# Nanobody Replacements Against a Bacterial Nuclease

The target is a bacterial nuclease.

Target sequence: MLFTLLLAAAVVPNGQTFACTPTRVWDGDGPIWCREGAHVRLAGIAAREIDNSCRPGQPCPRASGPAARDALVRLLGGPRGQTSTGHIRVAGSTMRCVSTGEAKGNRTGAWCSAPGIGDLSCAMIATGTVLRWERYAKGRCRSR

Starting binder, a nanobody numbered sequentially along its chain: EVQLVESGGGLVQAGGSLRLSCVASGIAVSTHILAWYRQPPGNERDWVATILKSLTFYADSVKGRFTVSRDNAKNTLYLQMNSLEPEDTATYYCWDFDEGIWGQGTLVTVSS

Modelled complex:
Amino acid sequence: MLFTLLLAAAVVPNGQTFACTPTRVWDGDGPIWCREGAHVRLAGIAAREIDNSCRPGQPCPRASGPAARDALVRLLGGPRGQTSTGHIRVAGSTMRCVSTGEAKGNRTGAWCSAPGIGDLSCAMIATGTVLRWERYAKGRCRSR
Amino acid sequence: EVQLVESGGGLVQAGGSLRLSCVASGIAVSTHILAWYRQPPGNERDWVATILKSLTFYADSVKGRFTVSRDNAKNTLYLQMNSLEPEDTATYYCWDFDEGIWGQGTLVTVSS
């Protein structure tokens, strides 16, 4: 059987609950590649890009992009290798996520609860490596 | 009532070490996300370190020199600071992420 046209990552509709078993990570706010098919952009936070640049119009953390990525990888159970393109492989426990709809690049924006951690966006804020993005945080997370 | 009380600050020469303590009441340090922040003179508070369950996270500027830990029996959070540099001079604050509560701070001065 030939799977010549696997669809691009399916965007989970806004408000819908879905499972994400993380397999790899690019930077500190995602995407997180889920075994179930979604590419998750963590809702409500902003990290520097891996090259330490900040996108115009989004919060710019003092922490480096690699520091934020490494914090996310550690929260997801630690690294399991690296792809040839530089993605960090992980074997994280399955998260329960609630979609906030489509994010740029066919990603699903989502709030995800990770076993033993709680809300992953809030945990990332607590690591100090990302900033809460007020426009999208909707009053969530306990940090200021 | 939740309270966090820092101690252990003082004057130390560059290259020296200090251990800061943050004694908590009203919460169990074992179950909360706790952090150290610092405010250099004339500057904003900067994140230093976080402890979340068994995981620890550090700002790039302190990684390898500072260690955050806790003693659940004493309900106390610690910051061990080694190889101190003049730029580490700041008021250090303990912070409870879950409660949104800060301690009063303890001053660390590193002389060159």

Every structure and every binding outcome below is computed by a structure prediction model; no assay has measured any of it.

## Round 1: Phe57 to Met

Characterise the effect of Phe57 to Met on binding to the target. Phe57 lies in the binder's CDR2 and packs against the target's Ala71, Leu75 and Thr127.

Prediction: binding suffers badly, and the starting design remains the best design so far. The model finds no placement for Met57 that it trusts. Methionine is also nonpolar but lacks the aromatic ring, which probably matters here.

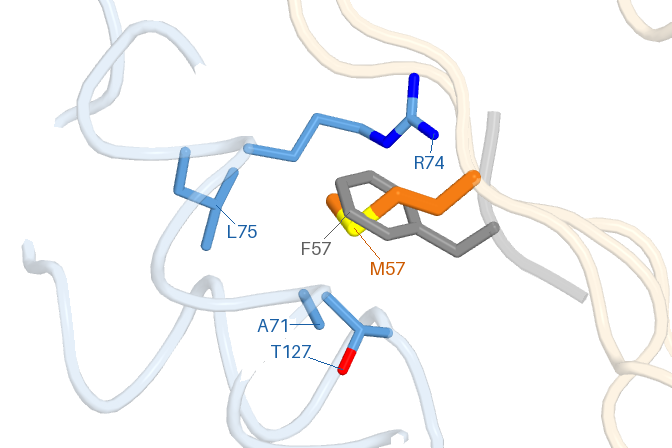
Close-up of Phe57 to Met, with the old side chain gray, the new one orange and target residues Ala71, Arg74, Leu75 and Thr127 blue. These views use one predicted model apiece and draw its polar contacts as dashes; the discussion ignores those that don't recur across predictions.

## Round 2: Lys53 to Leu

Would it be possible for you to tell me how binding shifts, if at all, with the Lys53 to Leu variant of this binder? Lys53, in CDR2, packs on the target's Gly116.

Prediction: it shifts sharply downward, so Lys53 stays. The variant has no reliable modelled pose. Leucine is shorter and uncharged, which may count against it, but a single contact with glycine does not explain so large a loss.

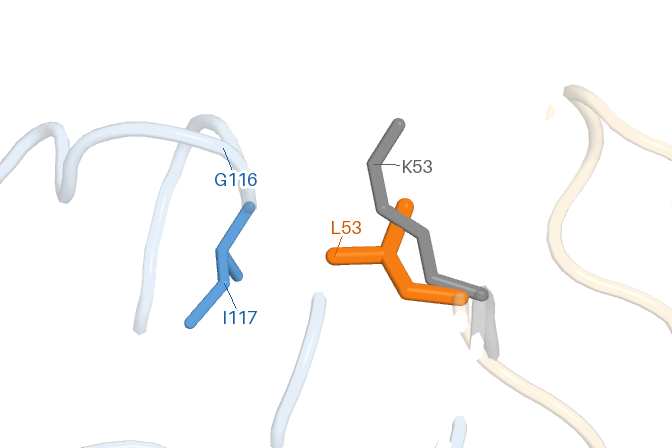
Close-up of Lys53 to Leu, with target residues Gly116 and Ile117.

## Round 3: Phe57 to Gly

After Phe57 to Gly, does the binder bind the target more or less avidly? The replacement removes the whole side chain that rests on the target's Ala71, Leu75 and Thr127.

Prediction: far less avidly, it seems, and the best design so far is unchanged. No dependable pose emerges. Glycine has nothing with which to fill the space the ring occupied, the likely reason for the loss.

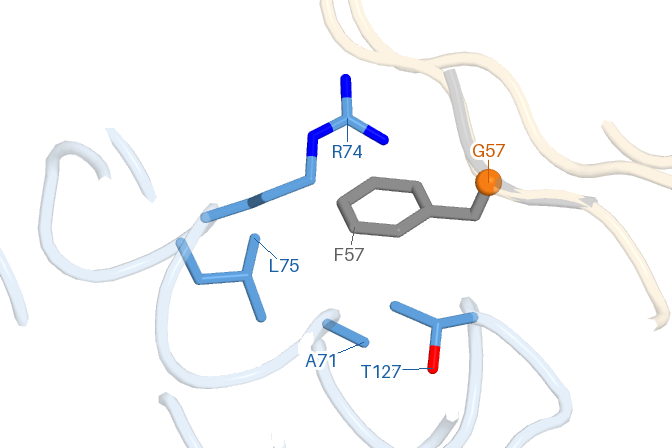
Close-up of Phe57 to Gly, laid onto the earlier design's pose, with target residues Ala71, Arg74, Leu75 and Thr127.

## Round 4: Phe57 to Tyr

Classify the effect of Phe57 to Tyr on interface affinity: enhancing, neutral, or detrimental? Tyrosine keeps the ring that meets the target's Ala71, Leu75 and Thr127, and adds a hydroxyl.

Prediction: strongly detrimental, so Phe57 is kept. The model cannot settle the variant on the target. The added polar group is the only difference, so it is probably poorly accommodated in this largely nonpolar spot.

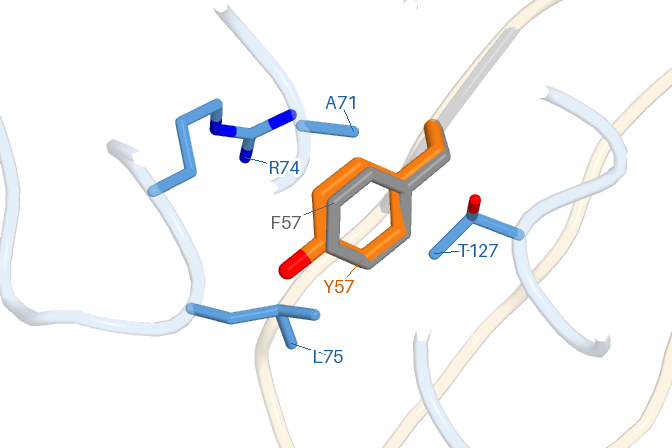
Close-up of Phe57 to Tyr, laid onto the earlier design's pose, with target residues Ala71, Arg74, Leu75 and Thr127.

## Round 5: Leu52 to Ile with Leu55 to Ile

May I ask you to tell me whether the variant with both Leu52 to Ile and Leu55 to Ile binds the target less or more avidly than the best design so far? Both residues are in CDR2: Leu52 packs on the target's Ala123, Leu55 on its Leu75.

Prediction: more avidly, by a clear margin, and both replacements are carried forward. Ile52 still meets Ala123, while Ile55 now packs on Arg74. Isoleucine is as nonpolar as leucine but differently branched, which may fit better; the pair does not show which replacement helps.

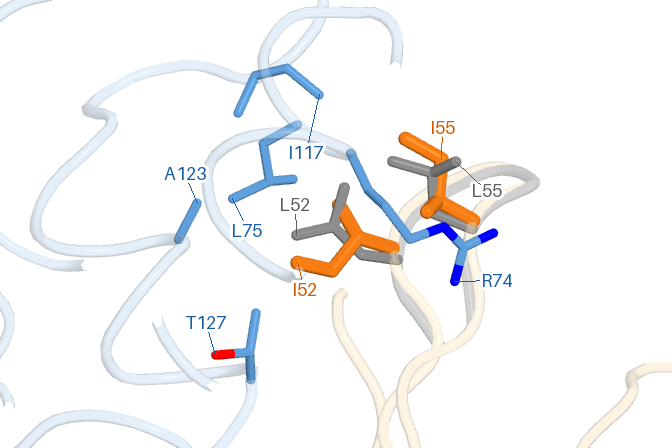
Close-up of Leu52 to Ile and Leu55 to Ile, with target residues Arg74, Leu75, Ile117, Ala123 and Thr127.

## Round 6: Ile33 to Leu with Gly100 to Leu

Statement: Ile33 to Leu together with Gly100 to Leu would impair recognition of the target. True? Ile33, in CDR1, packs on the target's Ala126; Gly100, in CDR3, only grazes its Ser143.

Prediction: true, recognition would be impaired, though not drastically, and neither replacement is kept. Leu100 gains a contact with Arg142, but Leu33 merely brushes Cys122 and Ala123. Elsewhere, the binder's Trp47, Thr50 and Phe97 each lose a contact, while Lys53, Ile55 and Trp95 each gain one. The weaker fit of Leu33 may contribute, but the pair leaves the cause open.

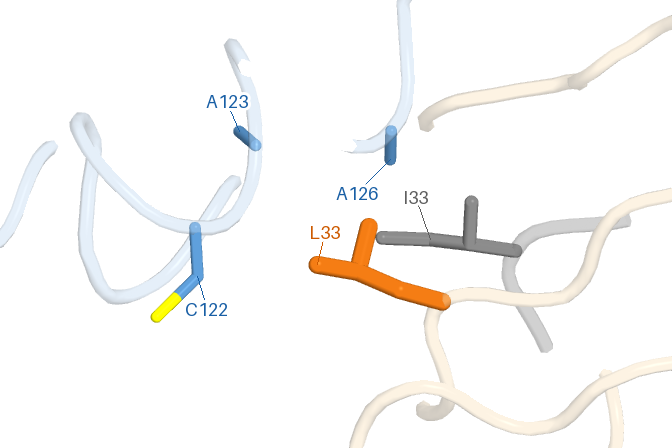
Close-up of Ile33 to Leu, with target residues Cys122, Ala123 and Ala126.

## Round 7: Asp98 to Tyr

Characterise the effect of Asp98 to Tyr on binding to the target. Asp98 is in CDR3 and makes no steady contact with the target.

Prediction: binding suffers severely, and Asp98 remains. The pose is no longer confident. Tyrosine replaces a small, charged side chain with a bulky, neutral one, which may disturb the loop, though the contacts alone do not explain the result.

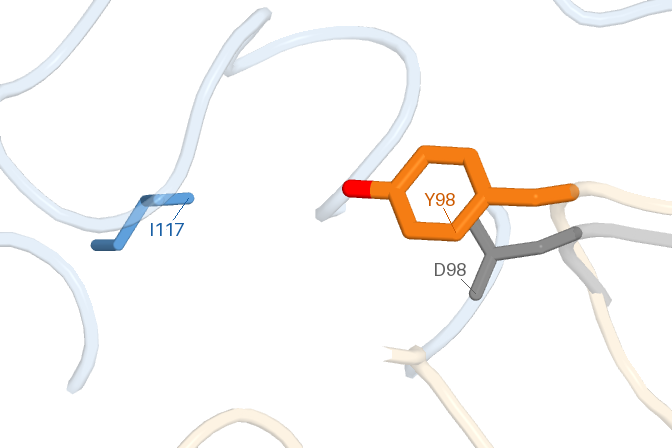
Close-up of Asp98 to Tyr, with target residue Ile117.

## Round 8: Ile55 to Leu with Phe57 to Leu

Would it be possible for you to tell me how binding shifts, if at all, with the variant carrying Ile55 to Leu and Phe57 to Leu? Ile55 packs on the target's Arg74; Phe57 now reaches Ala71, Arg74, Leu75 and Thr127.

Prediction: it shifts a long way downward, and both old residues stay. Neither leucine has a trustworthy modelled position. Leucine already occupied position 55 in the starting design, so losing the ring at 57 is the likelier culprit, but this pair cannot prove it.

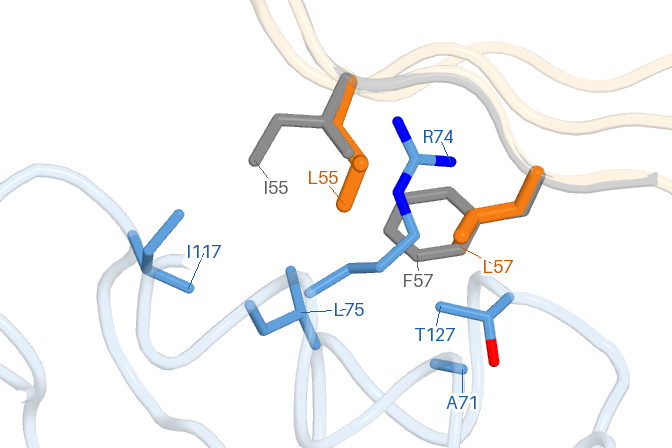
Close-up of Phe57 to Leu and Ile55 to Leu, laid onto the earlier design's pose, with target residues Ala71, Arg74, Leu75, Ile117 and Thr127.

## Round 9: Ile52 to Trp

After Ile52 to Trp, does the binder bind the target more or less avidly? Ile52 packs on the target's Ala123.

Prediction: much less avidly, it seems, so Ile52 is retained. The model loses its hold on the complex. Tryptophan is far larger than isoleucine, and there is probably too little room for it.

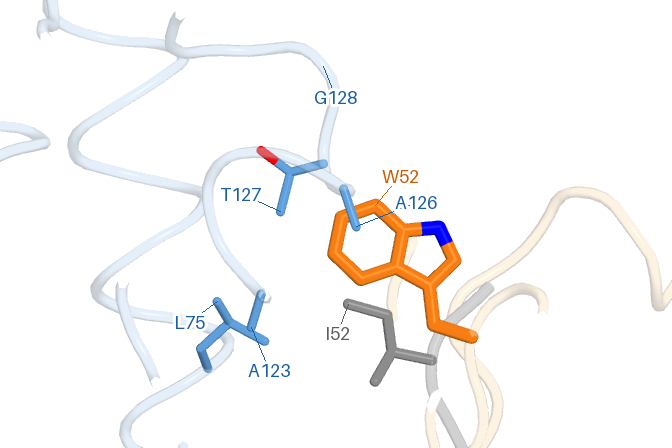
Close-up of Ile52 to Trp, with target residues Leu75, Ala123, Ala126, Thr127 and Gly128.

## Round 10: Phe57 to Trp

Classify the effect of Phe57 to Trp on interface affinity: enhancing, neutral, or detrimental? The old ring touches the target's Ala71, Arg74, Leu75 and Thr127.

Prediction: heavily detrimental, and the best design so far keeps Phe57. No convincing pose is found. Tryptophan is aromatic too, so its extra bulk is the likely problem.

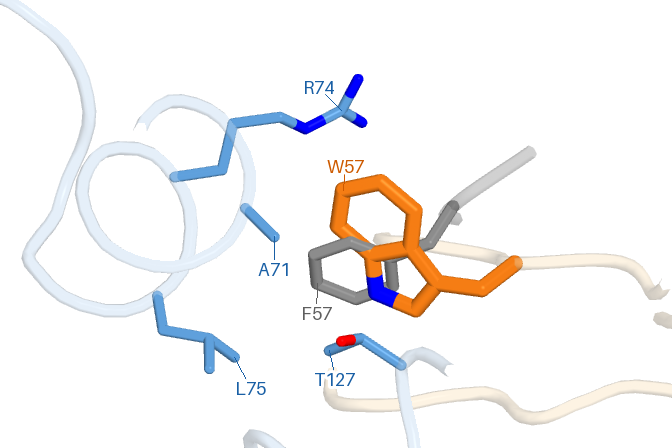
Close-up of Phe57 to Trp, with target residues Ala71, Arg74, Leu75 and Thr127.

## Round 11: Thr50 to Tyr

May I ask you to tell me whether the Thr50 to Tyr variant binds the target less or more avidly than the best design so far? Thr50, in CDR2, packs on the target's Ala126 and Thr127, and its side chain hydrogen-bonds to the backbone of Ala126.

Prediction: far less avidly, and Thr50 stays. The variant's pose is too uncertain to read contacts from. Tyrosine also carries a hydroxyl, but on a much larger side chain that probably cannot take threonine's place.

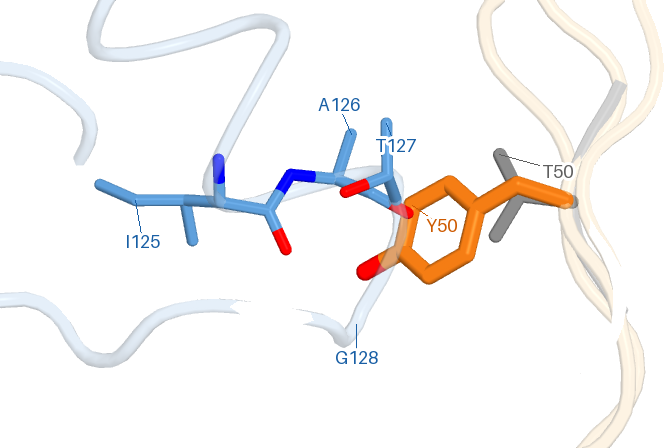
Close-up of Thr50 to Tyr, laid onto the earlier design's pose, with target residues Ile125, Ala126, Thr127 and Gly128.

## Round 12: Ile33 to Arg with Asp98 to Glu

Statement: Ile33 to Arg together with Asp98 to Glu would impair recognition of the target. True? Ile33 packs on the target's Ala126, while Asp98 has no steady target contact.

Prediction: true, recognition would be greatly impaired, and neither replacement is adopted. The model has no confidence in where the variant sits. Arginine puts a charge where a nonpolar side chain met alanine, a plausible cause, but the two replacements were not separated.

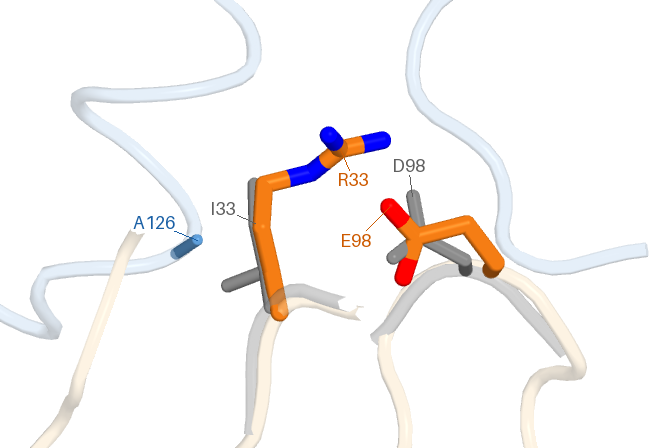
Close-up of Ile33 to Arg and Asp98 to Glu, laid onto the earlier design's pose, with target residue Ala126.

## Round 13: Gly100 to Trp

Characterise the effect of Gly100 to Trp on binding to the target. Gly100, in CDR3, only skims the target's Ser143.

Prediction: binding is essentially unaltered, and the best design so far still carries Gly100. Trp100 does pack on Arg142 and Ser143, yet the contacts do not show why this brings no advantage.

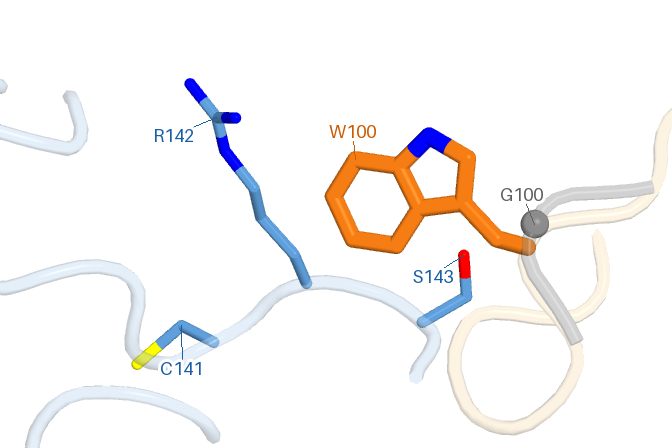
Close-up of Gly100 to Trp, with target residues Cys141, Arg142 and Ser143.

## Round 14: Trp95 to Arg

Would it be possible for you to tell me how binding shifts, if at all, with the Trp95 to Arg variant of this binder? Trp95, in CDR3, makes only slight contact with the target's Ser143.

Prediction: it shifts clearly upward, and Arg95 is carried forward. Arg95 packs on Ser143. Around it, Ile52 gains Leu75 and Ile117, and Ile33 moves from Ala126 to Ala123, while Asp46 loses its salt bridge with Arg62 and Trp47 loses Thr129. A polar side chain may suit serine better, though these wider shifts could matter as much.

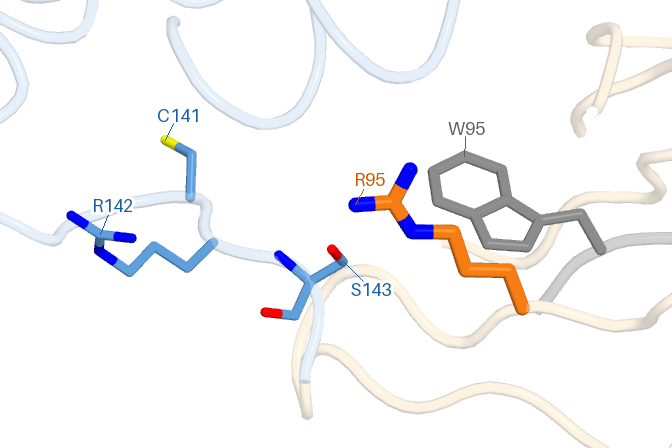
Close-up of Trp95 to Arg, with target residues Cys141, Arg142 and Ser143.

## Round 15: Gly100 to Trp, with Arg95 in place

After Gly100 to Trp, does the binder bind the target more or less avidly? The replacement is that of round 13, now beside Arg95. Here Gly100 shares a backbone-to-backbone hydrogen bond with the target's Arg144.

Prediction: more avidly, it seems, by a clear margin, and Trp100 is carried forward. It packs on Cys122, Cys141 and Arg142, while Arg95 loses its contact with Ser143. The broad aromatic surface probably pays off here because the surroundings have changed.

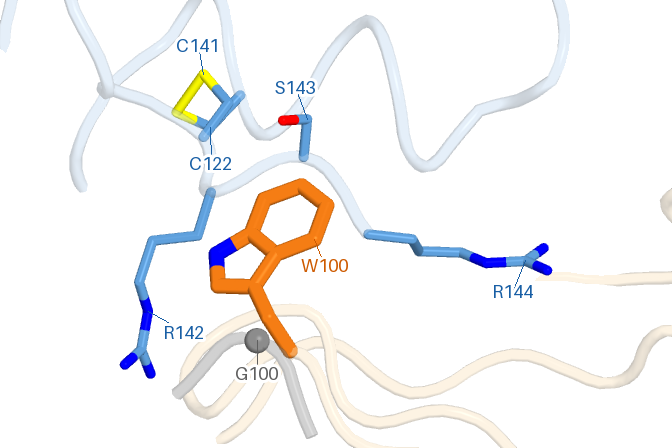
Close-up of Gly100 to Trp, with target residues Cys122, Cys141, Arg142, Ser143 and Arg144.

## The Overall Best Design

The design from round 15 is the overall best, predicted to bind far better than the starting one. It carries Ile52, Ile55, Arg95 and Trp100.

Final binder sequence: EVQLVESGGGLVQAGGSLRLSCVASGIAVSTHILAWYRQPPGNERDWVATIIKSITFYADSVKGRFTVSRDNAKNTLYLQMNSLEPEDTATYYCRDFDEWIWGQGTLVTVSS

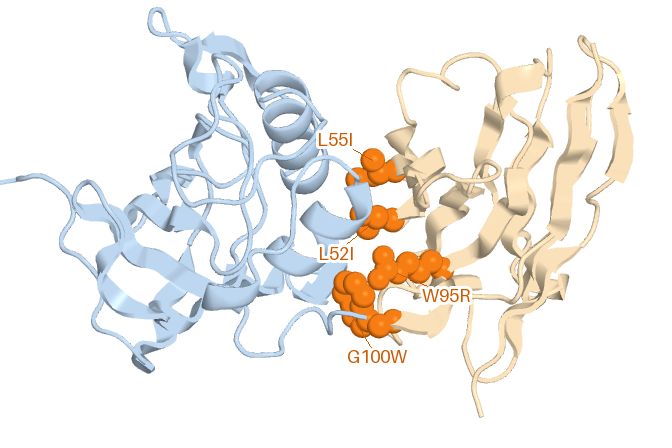
The whole final complex, with the target pale blue, the binder pale orange and the side chains that differ from the start shown as orange spheres.

## What This Target Wants from a Binder

The predictions favor a CDR2 that is left largely intact. Position 57 wants phenylalanine: methionine, glycine, tyrosine and tryptophan all fail there, as does leucine alongside a second replacement. Position 50 favors a small side chain that can hydrogen-bond, as threonine does to the backbone of the target's Ala126. Positions 52 and 55 favor isoleucine, though the two were only improved together; tryptophan at 52 is to be avoided. Lysine is the safer choice at 53, for reasons the contacts leave unclear.

In CDR1, position 33 seems to favor isoleucine over leucine or arginine, but both alternatives came with other replacements. In CDR3, Asp98 is best left alone: tyrosine fails, and glutamate was tried only beside Arg33. Arginine at 95 helps, and tryptophan at 100 helps once that arginine is present, so these two positions are best considered together.

Some contacts in the final model were never tested by replacement: the salt bridge from the binder's Asp46 to the target's Arg62, the backbone hydrogen bond from Thr56 to Arg74, and the packing of Trp47 and Phe97. Keeping them is the cautious choice.